Binder design against a Penicillium HeLo domain protein

The target was a prion-inhibition and propagation HeLo domain-containing protein from Penicillium, of which this sequence may be a single domain. The starting site lay mainly along a helix that is acidic at one end and offers more hydrophobic surface further along. The binder was a helical miniprotein of 82 residues.

Target sequence: MTLFSKLTKSQEERPLQPESPPIKYKLAMPYIEPIKRMRWQDAYGHECRIFKHELSELSRTLRYDPKQLGFDRIDIVCKRLMALSFQIQRVLEAANGMFEENADSNYVRRAPPGWFVDRVEDAEIEIQCSILEYNLCKKAEQLREDHSMDLMVAAYLETMMEDFEKDFGV

Starting binder: MPRRRRLSREEEERRIKFHLLRLLVLIVRRLFRRLKRYRDDEEKRERYKRLLRETFELIKEVFAGGDFDEAEERIERIEAAM

Folding the sequences together gives this model.
Amino acid sequence: MTLFSKLTKSQEERPLQPESPPIKYKLAMPYIEPIKRMRWQDAYGHECRIFKHELSELSRTLRYDPKQLGFDRIDIVCKRLMALSFQIQRVLEAANGMFEENADSNYVRRAPPGWFVDRVEDAEIEIQCSILEYNLCKKAEQLREDHSMDLMVAAYLETMMEDFEKDFGV
Amino acid sequence: MPRRRRLSREEEERRIKFHLLRLLVLIVRRLFRRLKRYRDDEEKRERYKRLLRETFELIKEVFAGGDFDEAEERIERIEAAM
């Protein structure tokens, strides 16, 4: 599935974010079936950990060998970016499962909040544009001037994961 | 003053090609963000999808060594239509 296809897909099956229940009512909902909550909560944490690992590997590759980013390293960076694109989709899928399971027994949201989905979509856009740029450089057999854009993408993704941890407790 | 030596034709063409390709990647990024922003607006969604297809076709043409002046004009038209 391409980014273009995903961005043109309607949200016809996902309801609008429901109103948040009162804080008191949310606290009364912490008893969610442990199996369902722990299952998707564990899956979400697992997928986030894998994403952070792949991001760490990308950042290490970019920082330790800047002058040796030849065409072989372009392939490595592209493969890591593709893995990050796959992994952010798994994070979103696990988040959808986590919120859907929590909503089955409560009045809480059936889907992740809009700001979370926005951050995932923005991350995917940045990843896909980086992949496109690397593929063009490789096909043109052109030397890159630097990889500062890739470092900026990595920093953006690190900030995104920090925000996810802060708001979802992972 | 001695006449300034020119870059080789091949070096100048490679530099221009790389510059145009980078501009086109930036346009792709902006079009993706507009498709996200206007996903519920059918007219704008179709417009940005057409511009995105045109941008990818232009990337192929620039990569293949097409007319760089014409490509620059097409870039300006794409940007104006956004």
């Amino acid at each position: 599935m391409t980014l273009f296809s995903k961005l043109t897909k309607s949200q016809e099956e996902r309801p609008l974010q429901p109103e948040s229940p009162p804080i008191k009512y949310k606290l009364a909902m912490p008893y969610i079936e442990p199996i369902k909550r722990m299952r998707w909560q564990d899956a979400y944490g697992h997928e986030c950990r894998i994403f952070k690992h792949e991001l760490s590997e990308l950042s290490r590759t970019l920082r330790y060998d800047p002058k040796q980013l030849g065409f072989d390293r372009i392939d490595i960076v592209c493969k890591r970016l593709m893995a990050l694109s796959f992994q952010i989709q798994r994070v979103l899928e696990a988040a959808n499962g986590m919120f859907e399971e929590n909503a089955d027994s409560n009045y809480v949201r059936r889907a992740p909040p809009g700001w979370f989905v926005d951050r995932v979509e923005d991350a995917e856009i940045e990843i896909q544009c980086s992949i496109l740029e690397y593929n063009l450089c490789k096909k043109a057999e052109q030397l890159r001037e630097d990889h500062s854009m890739d470092l900026m993408v990595a920093a953006y993704l690190e900030t995104m994961m920090e925000d996810f941890e802060k708001d979802f407790g992972v | 003053m001695p006449r300034r030596r020119r870059l080789s034709r091949e070096e100048e063409e490679r530099r221009i090609k790389f510059h145009l390709l980078r501009l086109l990647v930036l346009i792709v990024r902006r079009l993706f963000r507009r498709l996200k922003r206007y996903r519920d607006d059918e007219e704008k969604r179709e417009r940005y999808k057409r511009l995105l297809r045109e941008t990818f076709e232009l990337i192929k043409e620039v990569f293949a060594g097409g007319d760089f002046d014409e490509a620059e004009e097409r870039i300006e038209r794409i940007e104006a239509a956004m």

All structures and outcomes here were computed by a model that scores predicted interfaces, and none was measured.

At the outset, the binder's first helix laid Val25 and Val28 against target Leu132, while its Arg29, Arg33 and Lys36, with Arg39 in the following loop, formed salt bridges to the acidic patch of target Asp118, Glu121, Asp122 and Glu126. From the second helix, binder Ile59 touched target Leu136, and binder Phe63 touched target Lys139 and Ala140. Each mutant was made from, and compared with, the working design, meaning the best so far.

The first mutant changed Phe18 to Gln and Phe32 to Met, and it was superior by the score. In the binder's first helix, Phe18 had rested on target Cys137 and Gln142, whereas Gln18 hydrogen-bonded to the backbone of target Leu143. Met32 kept the old ring's contacts with target Leu7 and Ile125 but let go of Leu3 and Phe4. Either the new polar anchor or the more flexible hydrophobic side chain could have been responsible. Both changes entered the working design.

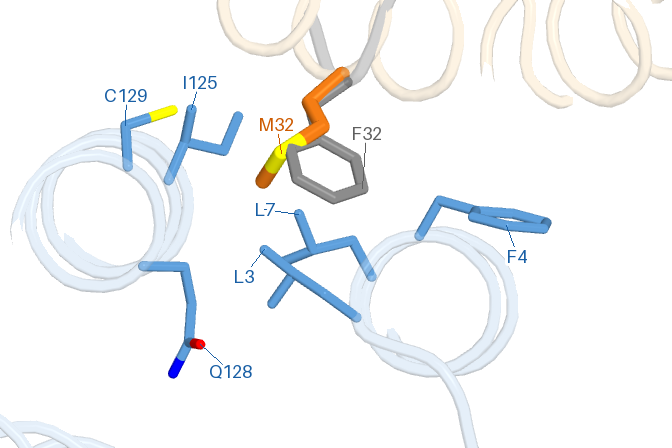
Phe32 to Met, with the old side chain in gray, the new one in orange and target residues, including Leu3, Phe4, Leu7 and Ile125, in blue. Throughout, dashed lines are the polar contacts of just the one model drawn; the text goes by what most predictions agree on, which may be fewer bonds.

Changing Arg33 to Tyr together with Ile59 to Tyr had a strongly negative predicted effect. Arg33 had paired with target Asp122 and Glu126, and Ile59 had sat against target Leu136. The mutant could not be placed reliably, so a lost charge and an oversized ring were both possible causes. It was dropped.

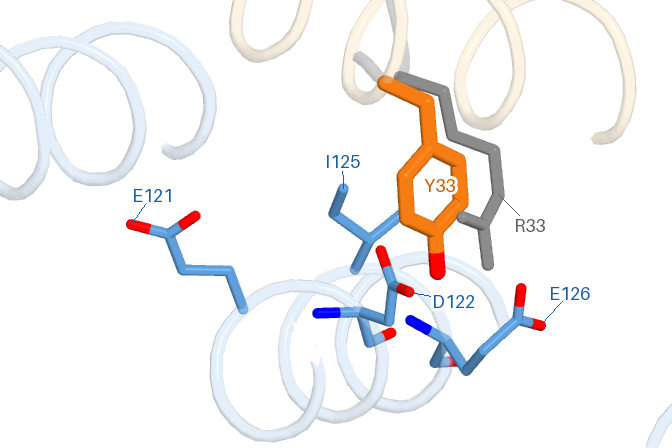
Arg33 to Tyr, overlaid on the working design's pose near target Glu121, Asp122, Ile125 and Glu126.

Lys49 to Tyr and Leu52 to Tyr, both in the second helix, gave a mutant far inferior by the score. Neither original residue held a steady target contact in the working design. The binder moved, with Tyr49 meeting target Pro18 and Tyr52 finding no lasting partner. The rings may have favored a poorer placement, and neither was kept.

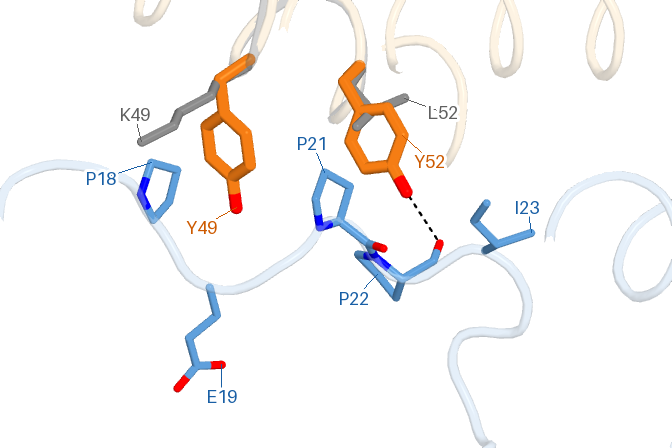
Lys49 to Tyr and Leu52 to Tyr, with target Pro18, Glu19, Pro21, Pro22 and Ile23.

Lys60 to Phe, on its own, was expected to hurt and was not adopted. This second-helix position made no consistent contact with the target as either residue, so the contacts did not explain the loss.

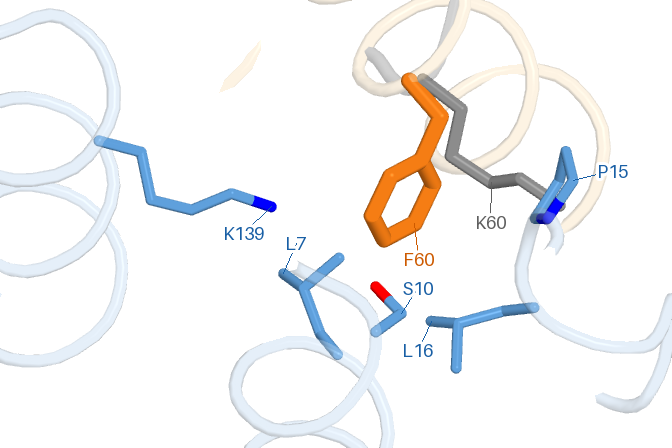
Lys60 to Phe, with target Leu7, Ser10, Pro15, Leu16 and Lys139.

With Arg33 to His and Phe56 to Tyr, the predicted effect was about neutral. His33 replaced the salt bridges to target Asp122 and Glu126 with hydrogen bonds and still touched Ile125. Tyr56, like the phenylalanine, only grazed target Leu132. The pose shifted, and binder Lys36 picked up target Ile125. A hydrogen-bond donor thus seemed able to stand in for arginine in this setting, but the working design stayed as it was.

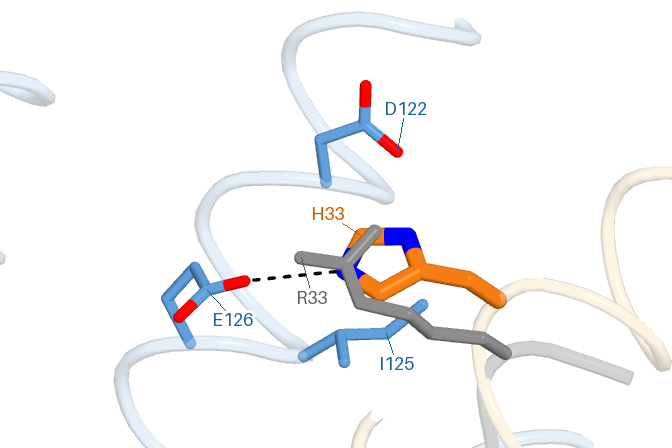
Arg33 to His, with target Asp122, Ile125 and Glu126.

Lys49 to Tyr was then tried alone, and its predicted effect was strongly negative. Neither side chain engaged the target steadily, yet the binder was displaced. The contacts offered no reason, although this change was evidently enough to produce a large loss without Tyr52. Lys49 stayed.

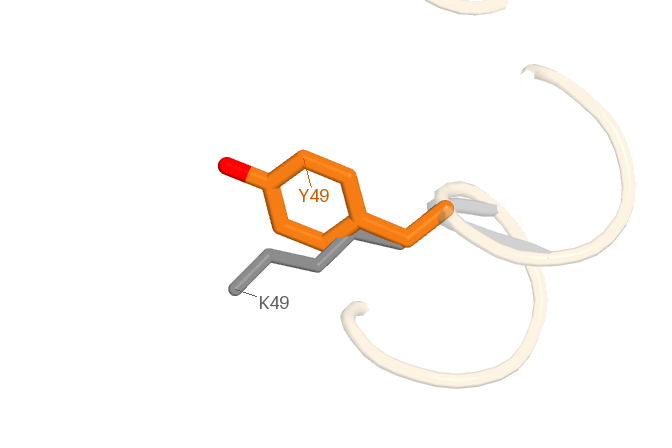
Lys49 to Tyr, with no target residue near enough to be drawn.

Arg39 to Pro, in the loop after the first helix, was expected to hurt badly. The salt bridge to target Glu121 disappeared, the proline found no partner, and the pose changed. Proline removes the charge and also restricts the backbone, and either could have mattered. The arginine was retained.

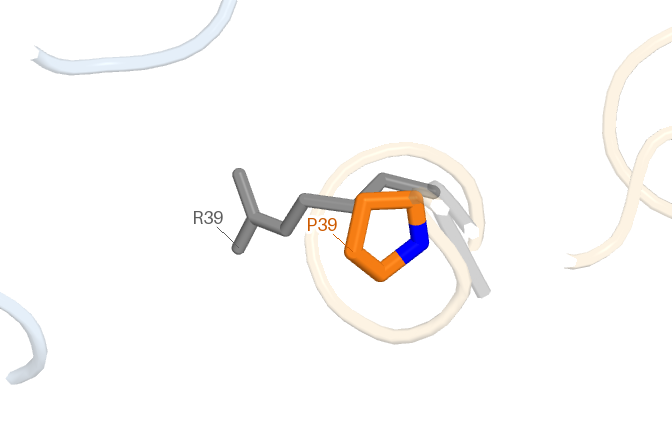
Arg39 to Pro, with no target residue within drawing range.

A mutant carrying Lys36 to Arg and Glu72 to Leu was much inferior by the score and was discarded. Lys36 had formed salt bridges with target Asp118 and Asp122 and a hydrogen bond to the Asp118 backbone. In a shifted pose, Arg36 kept those bridges and added one to target Glu121, but lost the backbone bond. Position 72, in the third helix, had no stable target contact before or after. The cause could have lain at either position, but an extra salt bridge was clearly no guarantee of a better score.

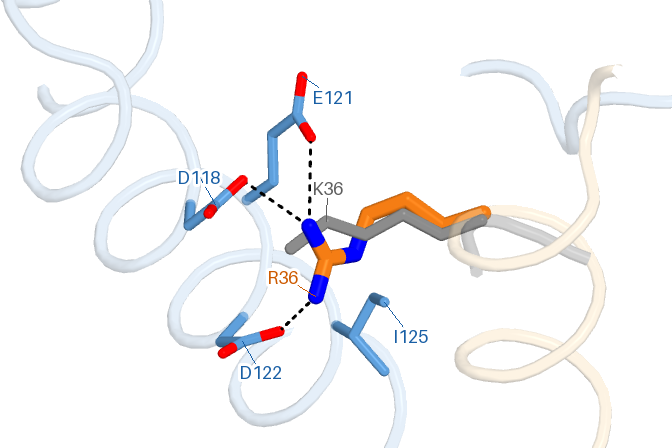
Lys36 to Arg, with target Asp118, Glu121, Asp122 and Ile125.

For Arg29 to His with Arg45 to Gly, the predicted effect was again strongly negative. Arg29 had lain across target Cys129 and paired with Glu126, while Arg45 had no regular partner. No dependable pose emerged. Histidine is shorter and mostly uncharged, and glycine could have weakened the second helix, so both changes were suspect and neither was kept.

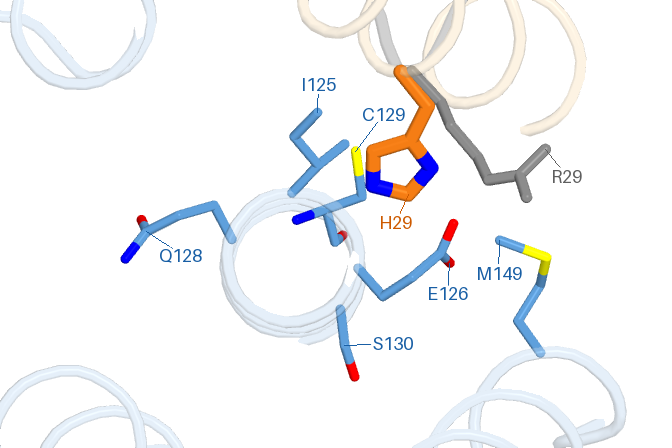
Arg29 to His, overlaid on the working design's pose near target Ile125, Glu126 and Cys129.

Leu35 to Arg combined with Arg39 to Pro was inferior by the score. Leu35, in the first helix, had only brushed target Thr8, and Arg35 made no steady contact. Pro39 once more gave up the bridge to target Glu121. The loss was smaller than with the proline alone, for no reason visible in the contacts, and the mutant was set aside.

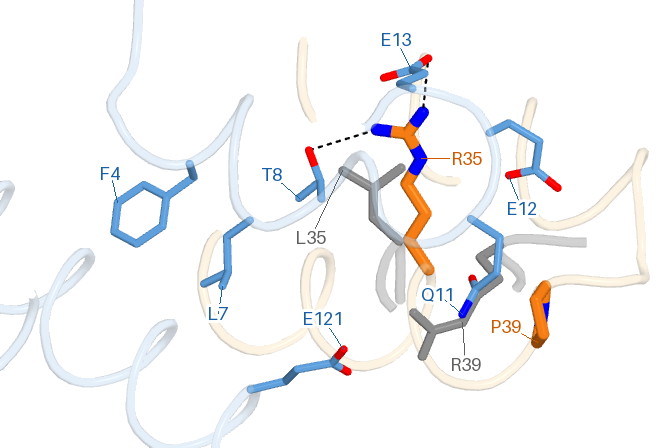
Leu35 to Arg and Arg39 to Pro, with target Phe4, Leu7, Thr8 and Glu121.

Lys36 to Val and Lys49 to Glu were together expected to hurt severely, and both were rejected. No trustworthy placement was found. Valine could not have reproduced the salt bridges from Lys36 to target Asp118 and Asp122, and Glu49 made the binder less positive against an acidic site. Their separate contributions could not be told apart.

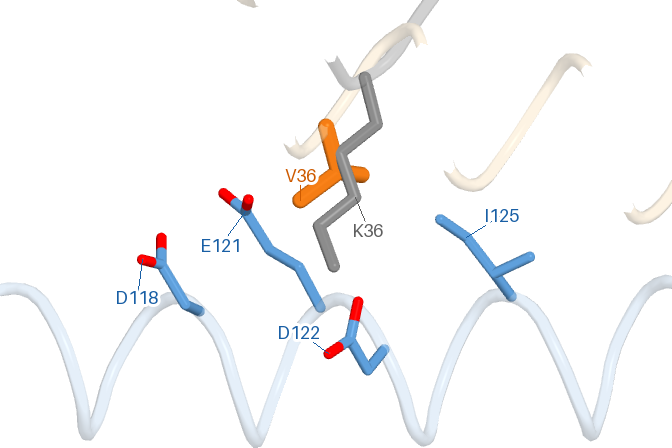
Lys36 to Val, with target Asp118, Glu121, Asp122 and Ile125.

Arg14 to Trp with Lys60 to Phe had a positive predicted effect. In the first helix, Arg14 had touched target Gln142, whereas the broad tryptophan ring lay on Ala140, Glu141 and Arg144. The binder settled into a new pose, in which Phe60 met target Ala154 and Leu157, binder Val28 reached target Phe164, and binder Leu52 reached Phe164 and Glu165. Since Phe60 alone had been unfavorable, Trp14 may have helped establish a pose in which that ring had hydrophobic surface to cover, though Trp14 was never tested alone. This mutant became the working design.

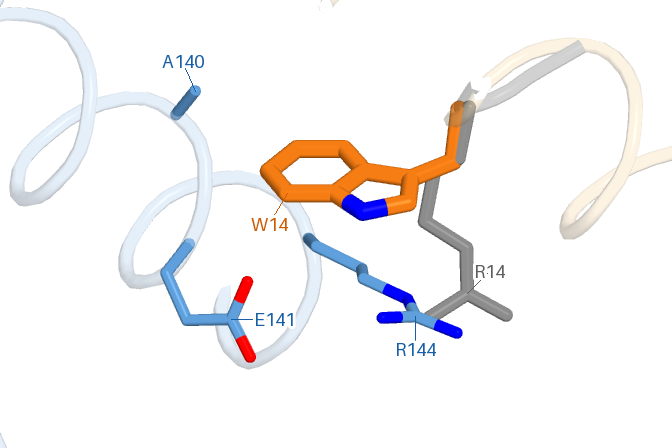
Arg14 to Trp, with target Ala140, Glu141 and Arg144.

The pairing of Arg29 to Met and Phe63 to Met was far inferior by the score. Arg29 had by now been bridging target Glu126 and Glu133, and Phe63 had nestled among target Leu136, Lys139, Ala140, Val153 and Leu157. The mutant's position was too uncertain to read contacts from, but methionine could not have supplied those salt bridges. The working design was unchanged.

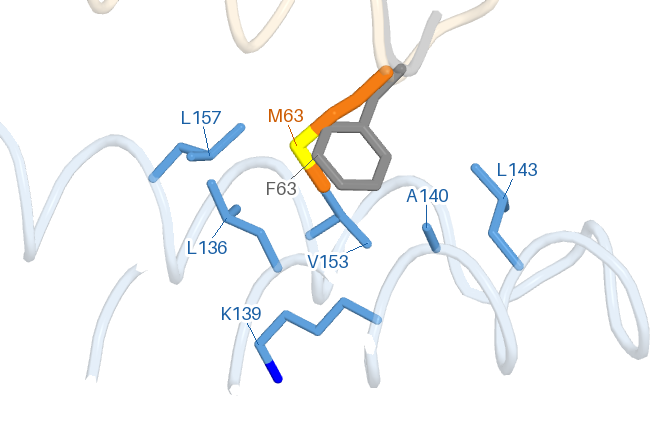
Phe63 to Met, overlaid on the working design's pose among target Leu136, Lys139, Ala140, Val153 and Leu157.

Leu26 to Tyr with Phe60 to Asn was expected to hurt a great deal and was not carried forward. Position 26, in the first helix, had no steady partner either way. Asn60 lost the ring's contacts with target Ala154 and Leu157, and as the binder moved, its Leu52, Phe56 and Phe63 parted from target Glu165, Met160 and Leu157, respectively. This fitted a need for hydrophobic bulk at position 60 in the newer pose, although Tyr26 may have contributed.

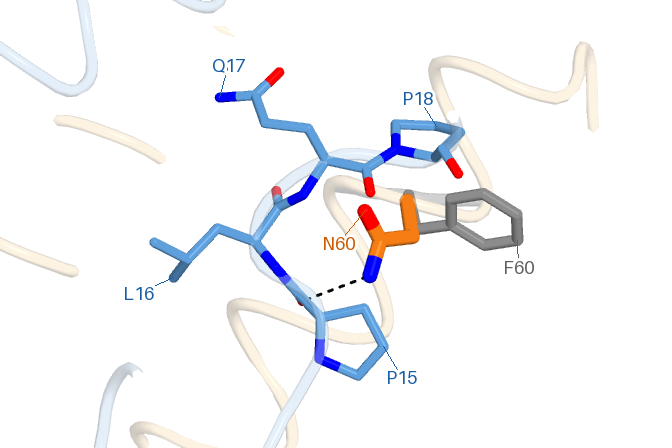
Phe60 to Asn, with target Pro15, Leu16, Gln17 and Pro18.

Phe63 to Met by itself was expected to help, and it joined the working design. Met63 held on to target Leu136, Lys139, Ala140 and Val153 but released Leu157. Meanwhile binder Phe56 gained Leu157 and binder Phe60 gained Val153, suggesting that the slimmer, flexible side chain let its neighbors pack more closely. The result also pointed to Met29 as the likely problem in the double methionine mutant.

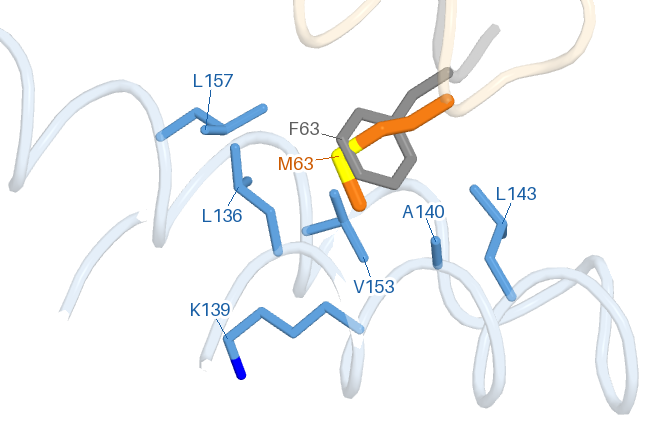
Phe63 to Met, with target Leu136, Lys139, Ala140, Val153 and Leu157.

The predicted effect of Arg33 to Glu with Leu35 to Tyr was strongly negative. Arg33 had been bridging target Asp122 and Glu126, and Leu35 had lightly touched target Phe168. The model found no convincing pose. Repulsion between Glu33 and the acidic patch was a plausible cause, though the larger Tyr35 could not be cleared. Both were dropped.

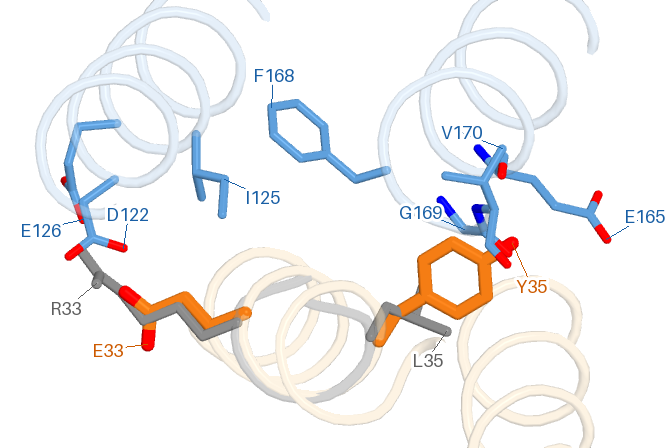
Leu35 to Tyr and Arg33 to Glu, overlaid on the working design's pose near target Asp122, Glu126 and Phe168.

Arg29 to His with Phe56 to Ile proved far inferior by the score and was also dropped. His29 still touched target Cys129 but reduced the Glu126 salt bridge to a hydrogen bond. Phe56 had been surrounded by target Leu132, Leu157, Met160, Met161 and Phe164, whereas Ile56, in an altered pose, touched only Phe4. Binder Trp14 also left its patch for target Gln142. Losing the charge, the ring or both may have unseated the binder.

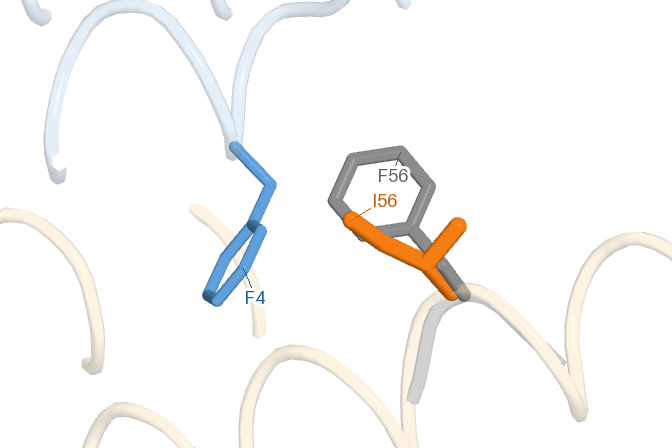
Phe56 to Ile, with target Phe4.

The best design overall therefore carried Trp14, Gln18, Met32, Phe60 and Met63. It was far superior to the start by the score, with a confidently predicted interface.

Final binder: MPRRRRLSREEEEWRIKQHLLRLLVLIVRRLMRRLKRYRDDEEKRERYKRLLRETFELIFEVMAGGDFDEAEERIERIEAAM

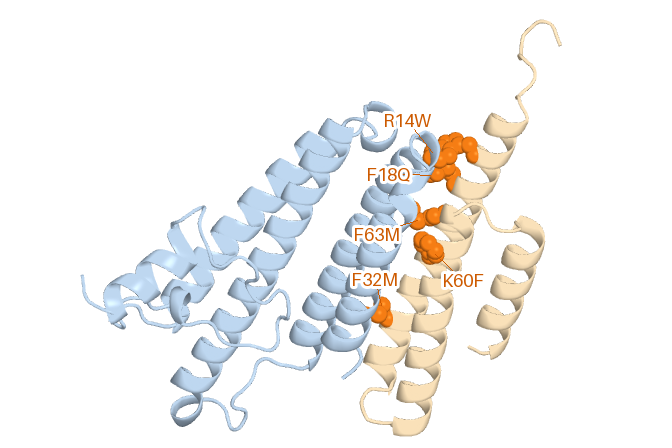
The final complex, with the target in pale blue, the binder in pale orange and the side chains that differ from the start as orange spheres.

The predictions favored a binder that covered the target's hydrophobic surface from Ile125, Leu132 and Leu136 across to Val153, Leu157, Phe164 and Phe168. On the binder, that meant valines at 25 and 28, Leu52 and Ile59, aromatic rings at 56 and 60, and flexible methionines at 32 and 63, with Trp14 lying over target Ala140, Glu141 and Arg144. Phe60 was favored only in the company of Trp14, and only Met63 showed its benefit as a single change.

Around this core, the predictions favored positive side chains: binder Arg29, Arg33, Lys36 and Arg39 facing the acidic patch, and Arg53 pairing with target Glu165. Binder Arg45 and Lys49, which at times had no steady partner, ended up hydrogen-bonded to the backbone at the target's C-terminus. Binder Arg22 remained near the like-charged target Lys67, an untested liability. The clearest things to avoid were proline at 39 and tyrosine at 49. With the caution due to paired changes, the predictions also argued against removing the charge at 29 or 36, reversing it at 33, or shrinking the rings at 56 and 60.